# Shaping a nanobody against a nuclear transport factor 2 family protein

Target, a nuclear transport factor 2 family protein from Actinomycetota (possibly one domain of it): MGLETLQVHHRHPDSRWSTERSERARVAPVPTLPDGLSDHPARAASIASMTAVEAGNREEWLALFADDAVVQDPIGVSPLDPTGFGHRGKDAIASFYDSVIAPNVVRFAVRESWEAGVEVANVGRITTTMPDGTVVHTDGVFTYRLDDEGKVAALRAYWSIDRLTFG

Starting nanobody: QVKLQESGGGLVQPGESLTLSCAVSVRNFKRALLGWYRQAPGKQREMVASINAAGKTNYLDSVKGRFTVSRDNTKNTVKLQMNSLKPEDTAIYYCNAKRFLGYFLEGYWGQGTQVTVSS

Backbone model:
Amino acid sequence: MGLETLQVHHRHPDSRWSTERSERARVAPVPTLPDGLSDHPARAASIASMTAVEAGNREEWLALFADDAVVQDPIGVSPLDPTGFGHRGKDAIASFYDSVIAPNVVRFAVRESWEAGVEVANVGRITTTMPDGTVVHTDGVFTYRLDDEGKVAALRAYWSIDRLTFG
Amino acid sequence: QVKLQESGGGLVQPGESLTLSCAVSVRNFKRALLGWYRQAPGKQREMVASINAAGKTNYLDSVKGRFTVSRDNTKNTVKLQMNSLKPEDTAIYYCNAKRFLGYFLEGYWGQGTQVTVSS
């Protein structure tokens, strides 16, 4: 909601921003979210996660996770997780980001968001544009659970390869 | 070796029908994302129809109701039934199959088959 306002005042002290990143950040995409969402720590973490991914901010994304966090995206055995046990710990999560997220342009559209306890479930669509121009849609449920320190302890995504569609 | 072989193109009159077929030699065909694309002279390639592993289809708006994509997991084929053809449908039609190879969604293309609808 205020990202366009921040982009108007976008003189950042963050030395990681190049001229190209500053220009991209000025017009950077933001996740599509429903109106009227309450302030909840897990929802805020999920929005920070989606925002970092859409902006290509690797270090900001990785910083959201606990040291012993797990990412299951998708849950279960798949080409993205051959053992089905998940990407566990910061090194494995970073490898997942570099292999699956970083090469692509990713946009999020959340149509429902439900909180409970220290968790949130977001129902929506991920649209991935690959370097060759291929557009793939991933419809599913994406859950985030926080630890006692407010870090993401688990990101679990309910989708399957068989349900991917072309855009 | 991955091979995609299109057939069924040709010259037809407006309002006629054609069936395109593509024989797809790819491992784990039943999990592949399949599609038909077309490219008219001077235009960008566009997706015409797609069908995923679960059988869900998507269509270019201008062909909805006229074209039907289908897959046969026993024969490893994907077909495009094209009804009520219009001169605007004139293009080279390409079969495409995508599958995961590790983390990468790798795409494979056929050589294309010409469809010409006389004006």
């Amino acid at each position: 909601m205020g990202l366009e306002t921040l982009q108007v005042h976008h003189r950042h002290p963050d030395s990681r921003w190049s001229t190209e990143r500053s220009e991209r950040a000025r017009v950077a995409p933001v996740p599509t979210l429903p109106d009227g969402l309450s302030d909840h720590p897990a929802r805020a973490a999920s929005i920070a996660s989606m925002t970092a991914v859409e902006a290509g901010n690797r270090e900001e994304w990785l910083a959201l996770f606990a040291d012993d966090a797990v990412v299951q995206d998708p849950i279960g055995v798949s080409p993205l997780d051959p053992t089905g046990f998940g990407h566990r710990g910061k090194d494995a999560i970073a490898s997942f980001y570099d292999s699956v997220i970083a090469p692509n342009v990713v946009r999020f559209a959340v149509r429902e968001s439900w909180e409970a306890g220290v968790e949130v479930a977001n129902v929506g669509r991920i649209t991935t544009t690959m370097p060759d121009g291929t557009v793939v849609h991933t419809d599913g449920v994406f859950t985030y659970r926080l630890d006692d320190e407010g870090k993401v302890a688990a990101l679990r995504a309910y989708w399957s390869i068989d349900r991917l569609t072309f855009g | 070796q991955v091979k995609l072989q299109e057939s069924g193109g040709g010259l037809v009159q407006p309002g006629e029908s054609l069936t395109l077929s593509c024989a797809v030699s790819v491992r784990n065909f039943k999990r592949a994302l399949l599609g038909w694309y077309r490219q008219a002279p001077g235009k960008q390639r566009e997706m015409v129809a797609s069908i995923n592993a679960a059988g869900k289809t998507n269509y270019l708006d201008s062909v909805k109701g006229r074209f039907t994509v289908s897959r046969d997991n026993t024969k490893n084929t994907v077909k495009l039934q094209m009804n009520s053809l219009k001169p605007e449908d004139t293009a080279i039609y390409y079969c495409n199959a995508k599958r995961f190879l590790g983390y990468f969604l790798e795409g494979y293309w056929g050589q294309g088959t010409q469809v010409t609808v006389s004006s």

The site combines target strand residues M130, T134 and V136 with target loop residues P79, L80 and the stretch from I161 to G167. Numbering is sequential along each chain and follows no antibody scheme. All structures and binding effects here are computed, not measured.

Each step mutates the current lead, the best design so far, beginning with the starting nanobody.

## CDR2 beside the target's C-terminal stretch

Step 1. Binder S50 rests against target F166. True or false: S to L at position 50 would raise predicted affinity?

Result: False; predicted affinity goes down. No reliable pose emerges, so crowding by the larger leucine is only a possible explanation.

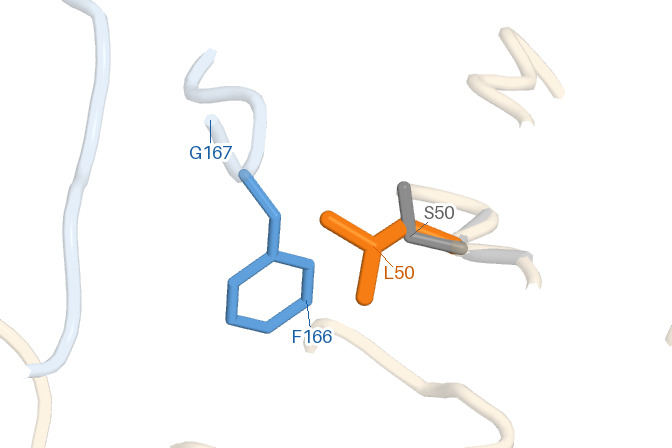
S to L at position 50, overlaid on the earlier pose near target F166 and G167, with the old side chain gray, the new one orange and target residues blue. The close-ups each come from a single predicted structure, whose polar contacts are dashed; the description keeps to bonds found in a majority of the models.

Step 2. Binder N58 only grazes target T165 and F166. How would you characterise the predicted outcome of N to Y at position 58?

Result: Impaired binding is predicted. The variant cannot be placed with confidence; perhaps an aromatic ring is too bulky here.

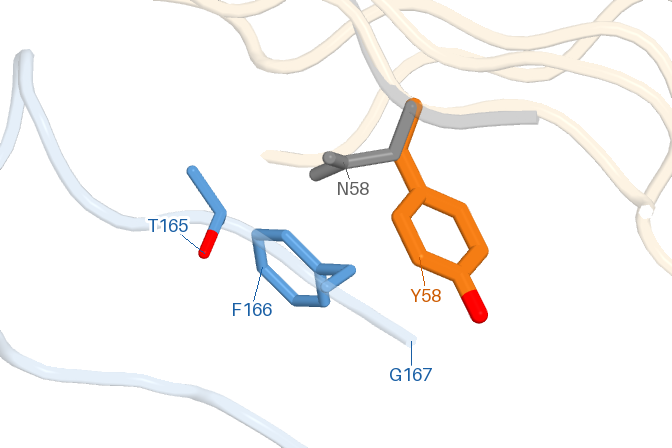
N to Y at position 58, with target T165, F166 and G167.

## CDR3 and CDR1 on the hydrophobic surface

Step 3. Binder Y103, in CDR3, lies against target L80, S99 and V100. Is Y to H at position 103 expected to give a better binder than the current lead?

Result: No, a poorer binder is expected. Its placement is uncertain, leaving no contacts to explain the loss.

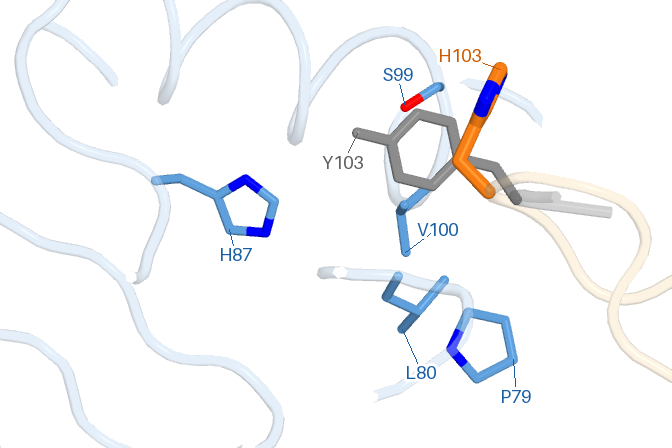
Y to H at position 103, with target L80, S99 and V100.

Step 4. Binder Y103 still meets target L80, S99 and V100. Is predicted binding better after Y to P at position 103, or not?

Result: Better, yes, in the prediction, and this becomes the current lead. Proline touches only target S99, while binder R31 gains contact with target I161. Since proline restricts the backbone, the benefit may come from loop shape.

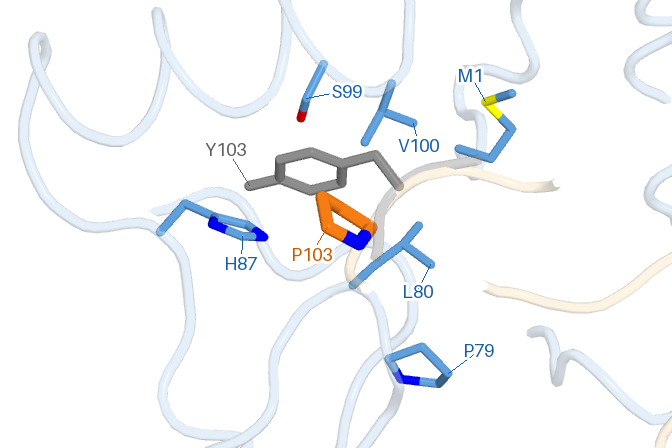
Y to P at position 103, with target L80, S99 and V100.

Step 5. Binder L105, in CDR3, contacts target M1, M130 and V136. True or false: L to Y at position 105 would boost computed affinity?

Result: False; computed affinity falls steeply, and no dependable pose is found. This largely nonpolar spot may suit leucine's shape better than a long, hydroxyl-tipped ring.

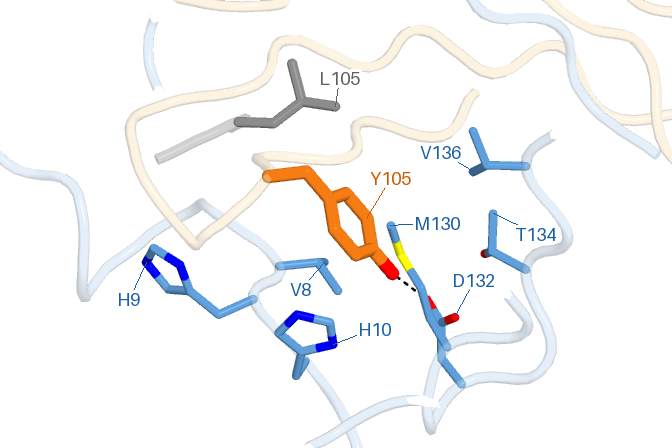
L to Y at position 105, with target M130, T134 and V136.

Step 6. Binder L33, in CDR1, sits against target L164, T165 and F166. What is the modelled outcome of L to Y at position 33?

Result: Improved binding in the model, and the mutation is kept. Tyrosine retains target L164 and F166 and hydrogen-bonds to the backbone of target I161, probably adding an anchor to the nonpolar packing.

The pose shifts. Binder M47 reaches target G167, and binder S50 and N52 hydrogen-bond to the target backbone at F166 and R163, respectively. Binder R31, Y37 and K98 lose their respective contacts with target I161, T134 and M130.

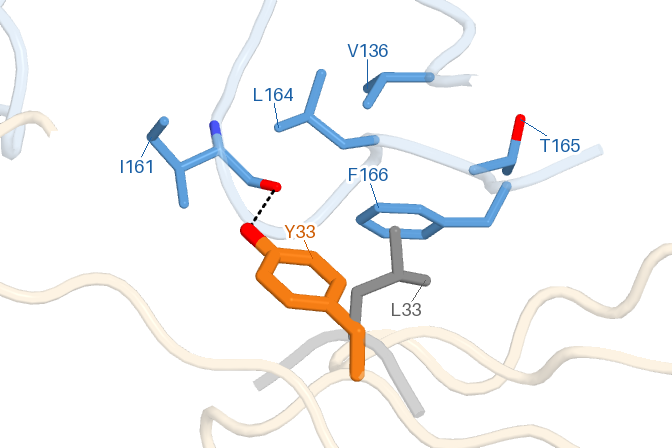
L to Y at position 33, with target I161, L164 and F166.

Step 7. Binder K98, in CDR3, leans on target T134 and F166. Is the version with K to N at position 98 predicted to outperform the current lead?

Result: No, they are predicted to be on par, so lysine stays. The shorter asparagine keeps only target F166. In a shifted pose, binder F104 reaches target S99, perhaps offsetting lost CDR2 contacts with target D162 and R163.

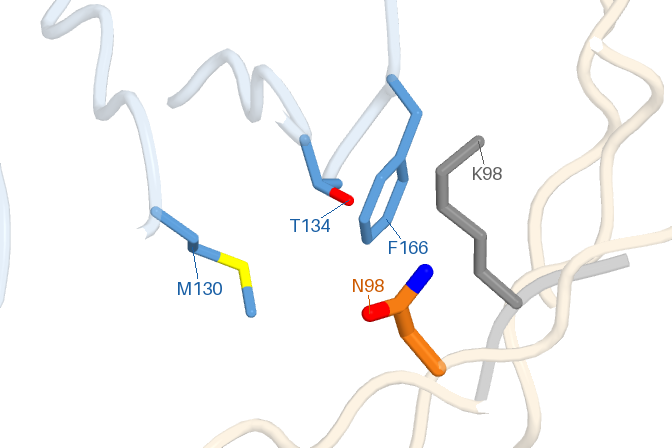
K to N at position 98, with target M130, T134 and F166.

## The loops around target I161 to G167

Step 8. Binder K56, in CDR2, touches target T165, while binder L105 touches target M130 and F166. Is expected binding better after K to G at position 56 plus L to N at position 105, or not?

Result: It is expected to be far worse, with no trustworthy pose. Losing leucine's nonpolar packing is a plausible cause, but the two mutations cannot be separated.

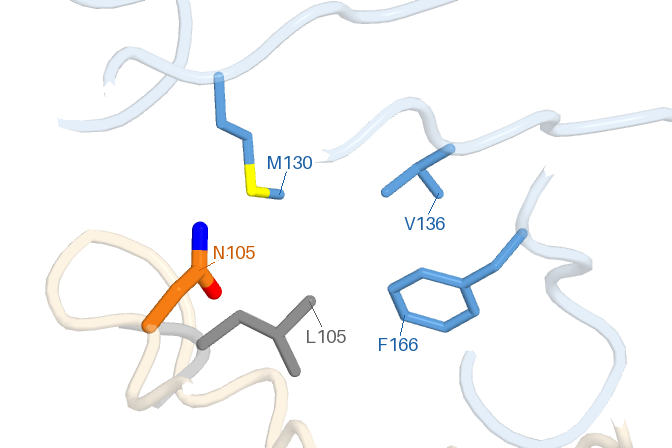
L to N at position 105, with target M130, V136 and F166.

Step 9. Binder N58 now hydrogen-bonds to the backbone of target F166. True or false: N to L at position 58 would raise predicted affinity?

Result: False; predicted affinity stays about level, and the current lead stands. The pose moves and leucine settles against target T165, suggesting that the hydrogen bond is replaceable.

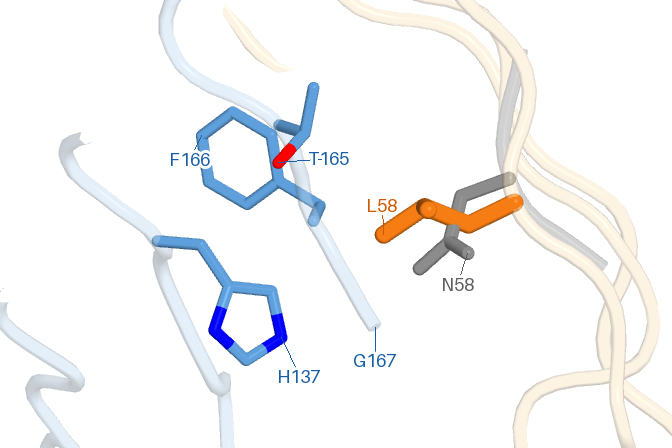
N to L at position 58, with target T165 and F166.

Step 10. Binder Y33 hydrogen-bonds to the backbone of target I161 and contacts target L164 and F166. How would you characterise the computed outcome of Y to M at position 33?

Result: Greatly impaired binding, as computed. Methionine keeps only target F166. The binder shifts, gaining CDR3 contacts with target L80 and S99 but losing CDR2 hydrogen bonds to target D162 and R163. Tyrosine's ring and hydroxyl may help align this whole stretch.

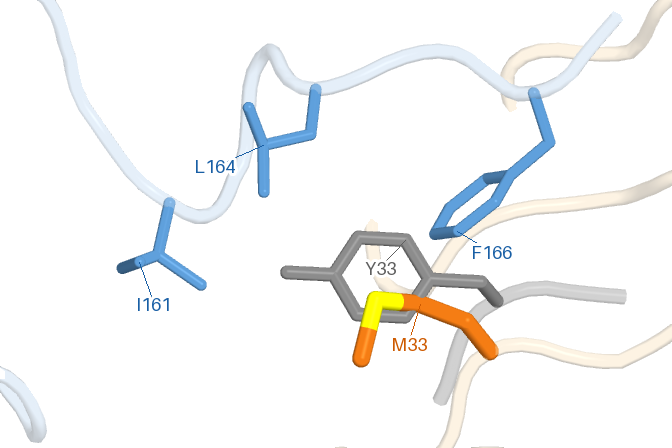
Y to M at position 33, with target I161, L164 and F166.

Step 11. Binder K56 meets target T165, and binder N58 bonds to the backbone of target F166. Are K to R at position 56 and N to M at position 58 together predicted to give a better binder?

Result: No, predicted binding is similar, and neither is kept. Methionine lies against target T165 and F166. Arginine retains target T165 but brings its positive charge near target R125 and R163, which may cancel any packing gain.

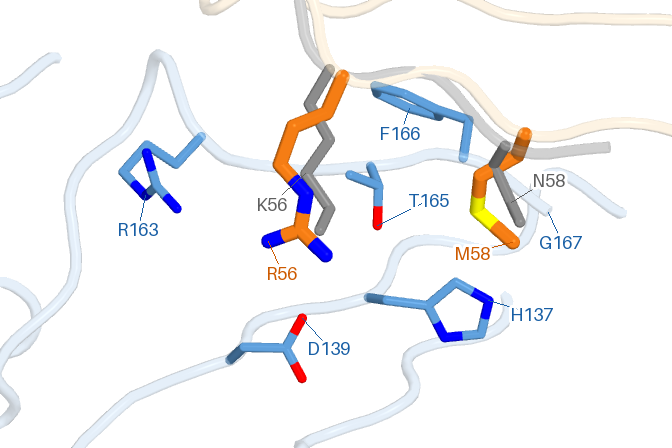
K to R at position 56 and N to M at position 58, with target R163, T165 and F166.

Step 12. Binder F104, in CDR3, has no lasting contact with the target. Is modelled binding better after F to V at position 104, or not?

Result: Not better; modelled binding is essentially unchanged, and phenylalanine stays. Valine makes no consistent contact either, which probably explains the tolerance.

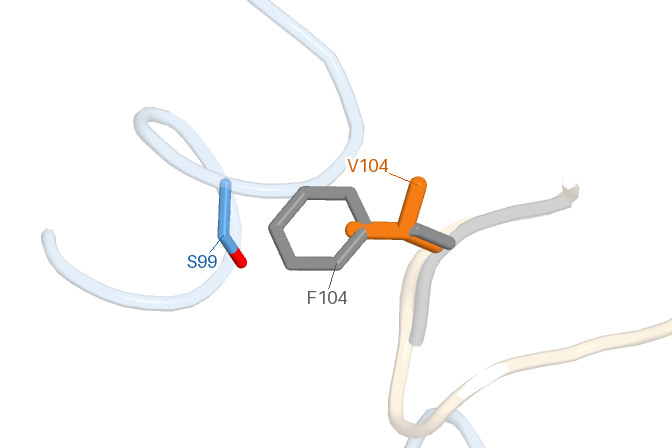
F to V at position 104, with target S99.

Step 13. Binder Y33 holds the backbone of target I161 and rests on target L164 and F166. True or false: Y to W at position 33 would boost predicted affinity?

Result: False; predicted affinity drops sharply. Tryptophan touches the same residues, but its hydrogen bond goes to the backbone of target L164. The pose shifts, and binder A54 loses its backbone bond to target D162, so the larger ring may push CDR2 out of alignment.

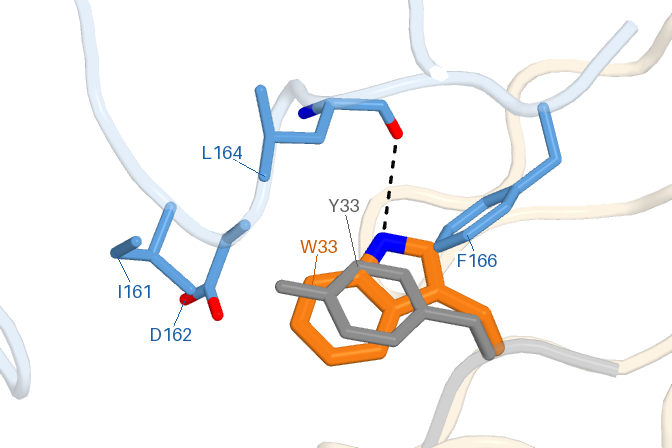
Y to W at position 33, with target I161, D162, L164 and F166.

Step 14. Binder N58 bonds to the backbone of target F166, while binder F100, in CDR3, covers target P79, I161 and L164. What is the expected outcome of N to M at position 58 plus F to M at position 100?

Result: Impaired binding is expected. In an altered pose, binder M58 meets target T165, binder M100 meets target P79, L80 and I161, and binder P103 touches target S99. Since methionine at 58 seems tolerated in step 11, the lost aromatic ring is the likelier cause, though no variant isolates it.

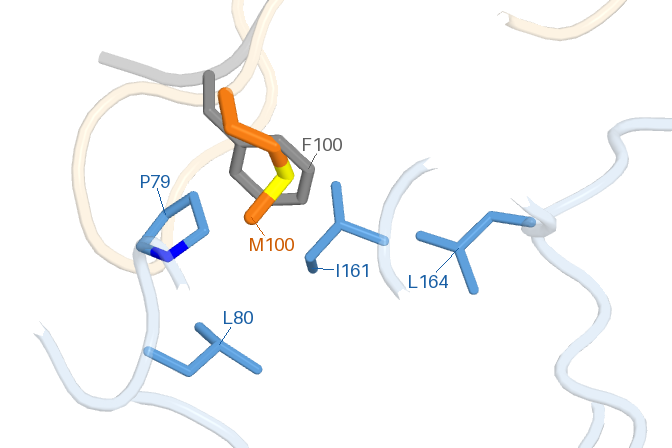
F to M at position 100, with target P79, L80, I161 and L164.

## The CDR2 edge and the end of CDR3

Step 15. Binder K56 rests on target T165. Is K to E at position 56 predicted to give a better binder than the current lead?

Result: Yes, it is the better binder by prediction and becomes the current lead. Glutamate lies against target R163 and forms a salt bridge with it, while binder A53 gains a backbone hydrogen bond to target D162. Complementing the nearby positive charge probably explains the gain.

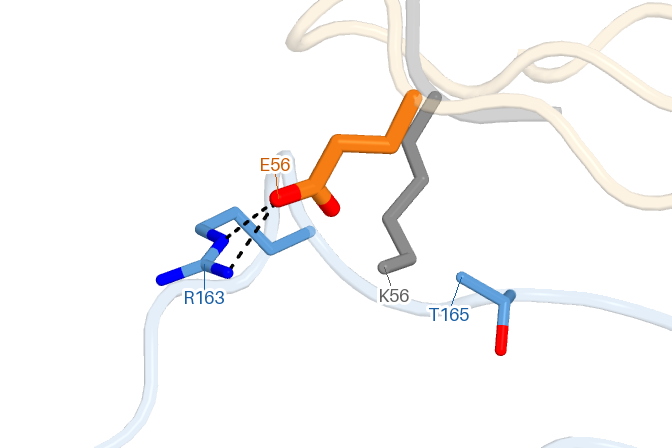
K to E at position 56, with target R163 and T165.

Step 16. Binder L105 nestles against target M130 and F166. Is computed binding better after L to W at position 105, or not?

Result: Computed binding is much worse. Tryptophan keeps those partners and adds target L164, but binder Y33 switches its backbone partner from target I161 to F166. Binder S50 loses its bond to target F166, and binder M47 leaves target G167. The extra bulk seems to disturb its neighbours, despite some new packing elsewhere.

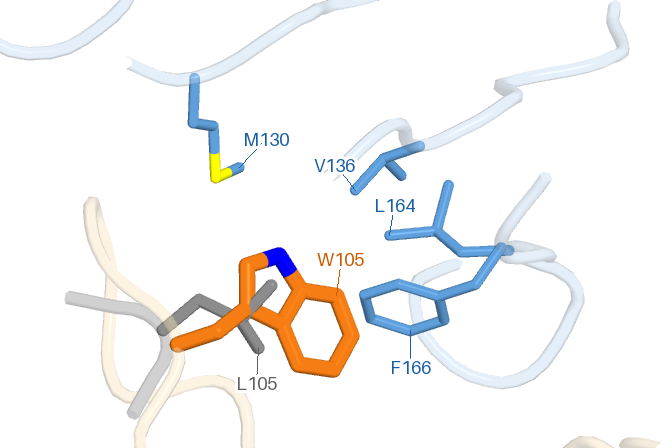
L to W at position 105, with target M130, L164 and F166.

Step 17. Binder N58 bonds to the backbone of target F166, while binder G107, in CDR3, makes no persistent target contact. True or false: N to T at position 58 plus G to S at position 107 would raise predicted affinity?

Result: True, predicted affinity goes up, and both mutations are carried forward. Threonine only brushes target T165 and F166, and serine has no regular target partner. The contacts do not explain the gain, and neither mutation can be credited alone.

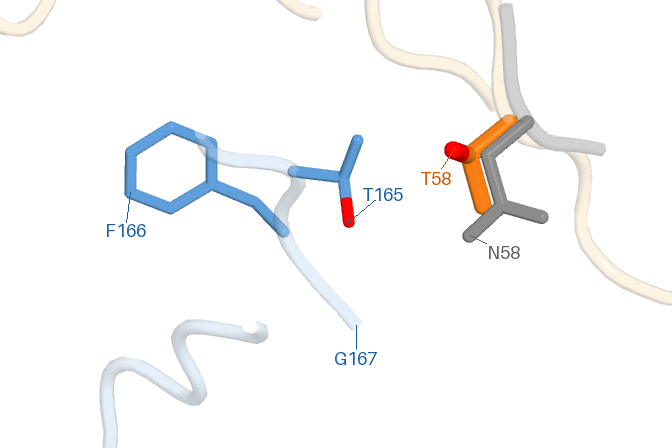
N to T at position 58, with target T165, F166 and G167.

Step 18. Binder L105 still contacts target M130 and F166. How would you characterise the predicted outcome of L to Q at position 105?

Result: Severely impaired binding is predicted. Glutamine keeps target M130 and hydrogen-bonds to target D132 and T134. As the pose moves, binder F100 trades target P79 for F166, and binder M47 and K98 lose target G167 and T134, respectively. The polar bonds apparently cannot replace leucine's nonpolar fit.

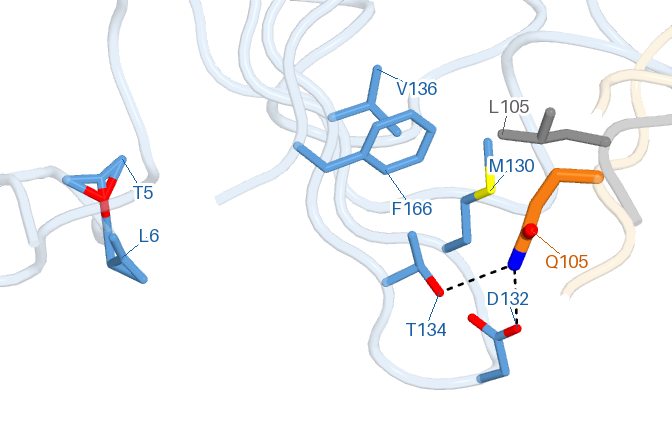
L to Q at position 105, with target M130, D132, T134 and F166.

## The whole interface

The best design overall comes from step 17: QVKLQESGGGLVQPGESLTLSCAVSVRNFKRAYLGWYRQAPGKQREMVASINAAGETTYLDSVKGRFTVSRDNTKNTVKLQMNSLKPEDTAIYYCNAKRFLGPFLESYWGQGTQVTVSS

It carries L to Y at position 33, K to E at position 56, N to T at position 58, Y to P at position 103 and G to S at position 107. It is predicted to bind far better than the starting nanobody, with a confidently modelled interface.

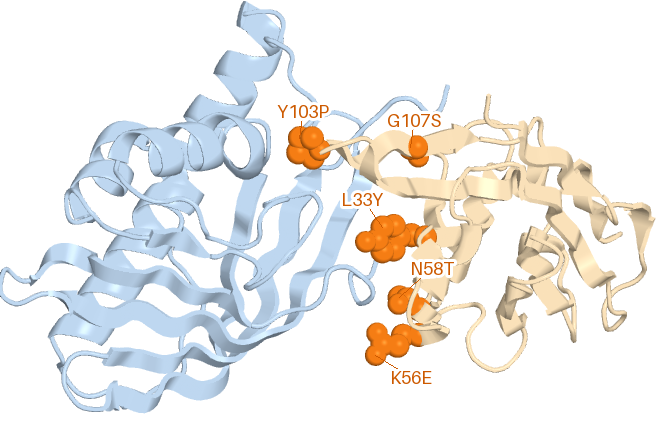
The final complex, with the target pale blue, the binder pale orange and side chains that differ from the start as orange spheres.

The predictions favor a binder that grips target I161 to G167 through nonpolar packing and backbone hydrogen bonds. Tyrosine at binder position 33 supplies both. Binder N52, A53 and A54 bond to the backbone of target D162 to L164. Opposite charges complete the grip, with binder R31 facing target D162 and binder E56 facing target R163.

In CDR3, they favor leucine at 105 against target M130 and F166, proline at 103, and probably an aromatic ring at 100 against target P79, I161 and L164. Binder positions 98 and 104 tolerate the replacements tried, and binder T58 and S107 are supported only as a pair.

On the binder, the predictions argue against leucine at 50, tyrosine at 58, histidine at 103, methionine or tryptophan at 33, and bulky aromatic or polar side chains at 105. Added contacts appear to be of little use when they disturb the surrounding fit.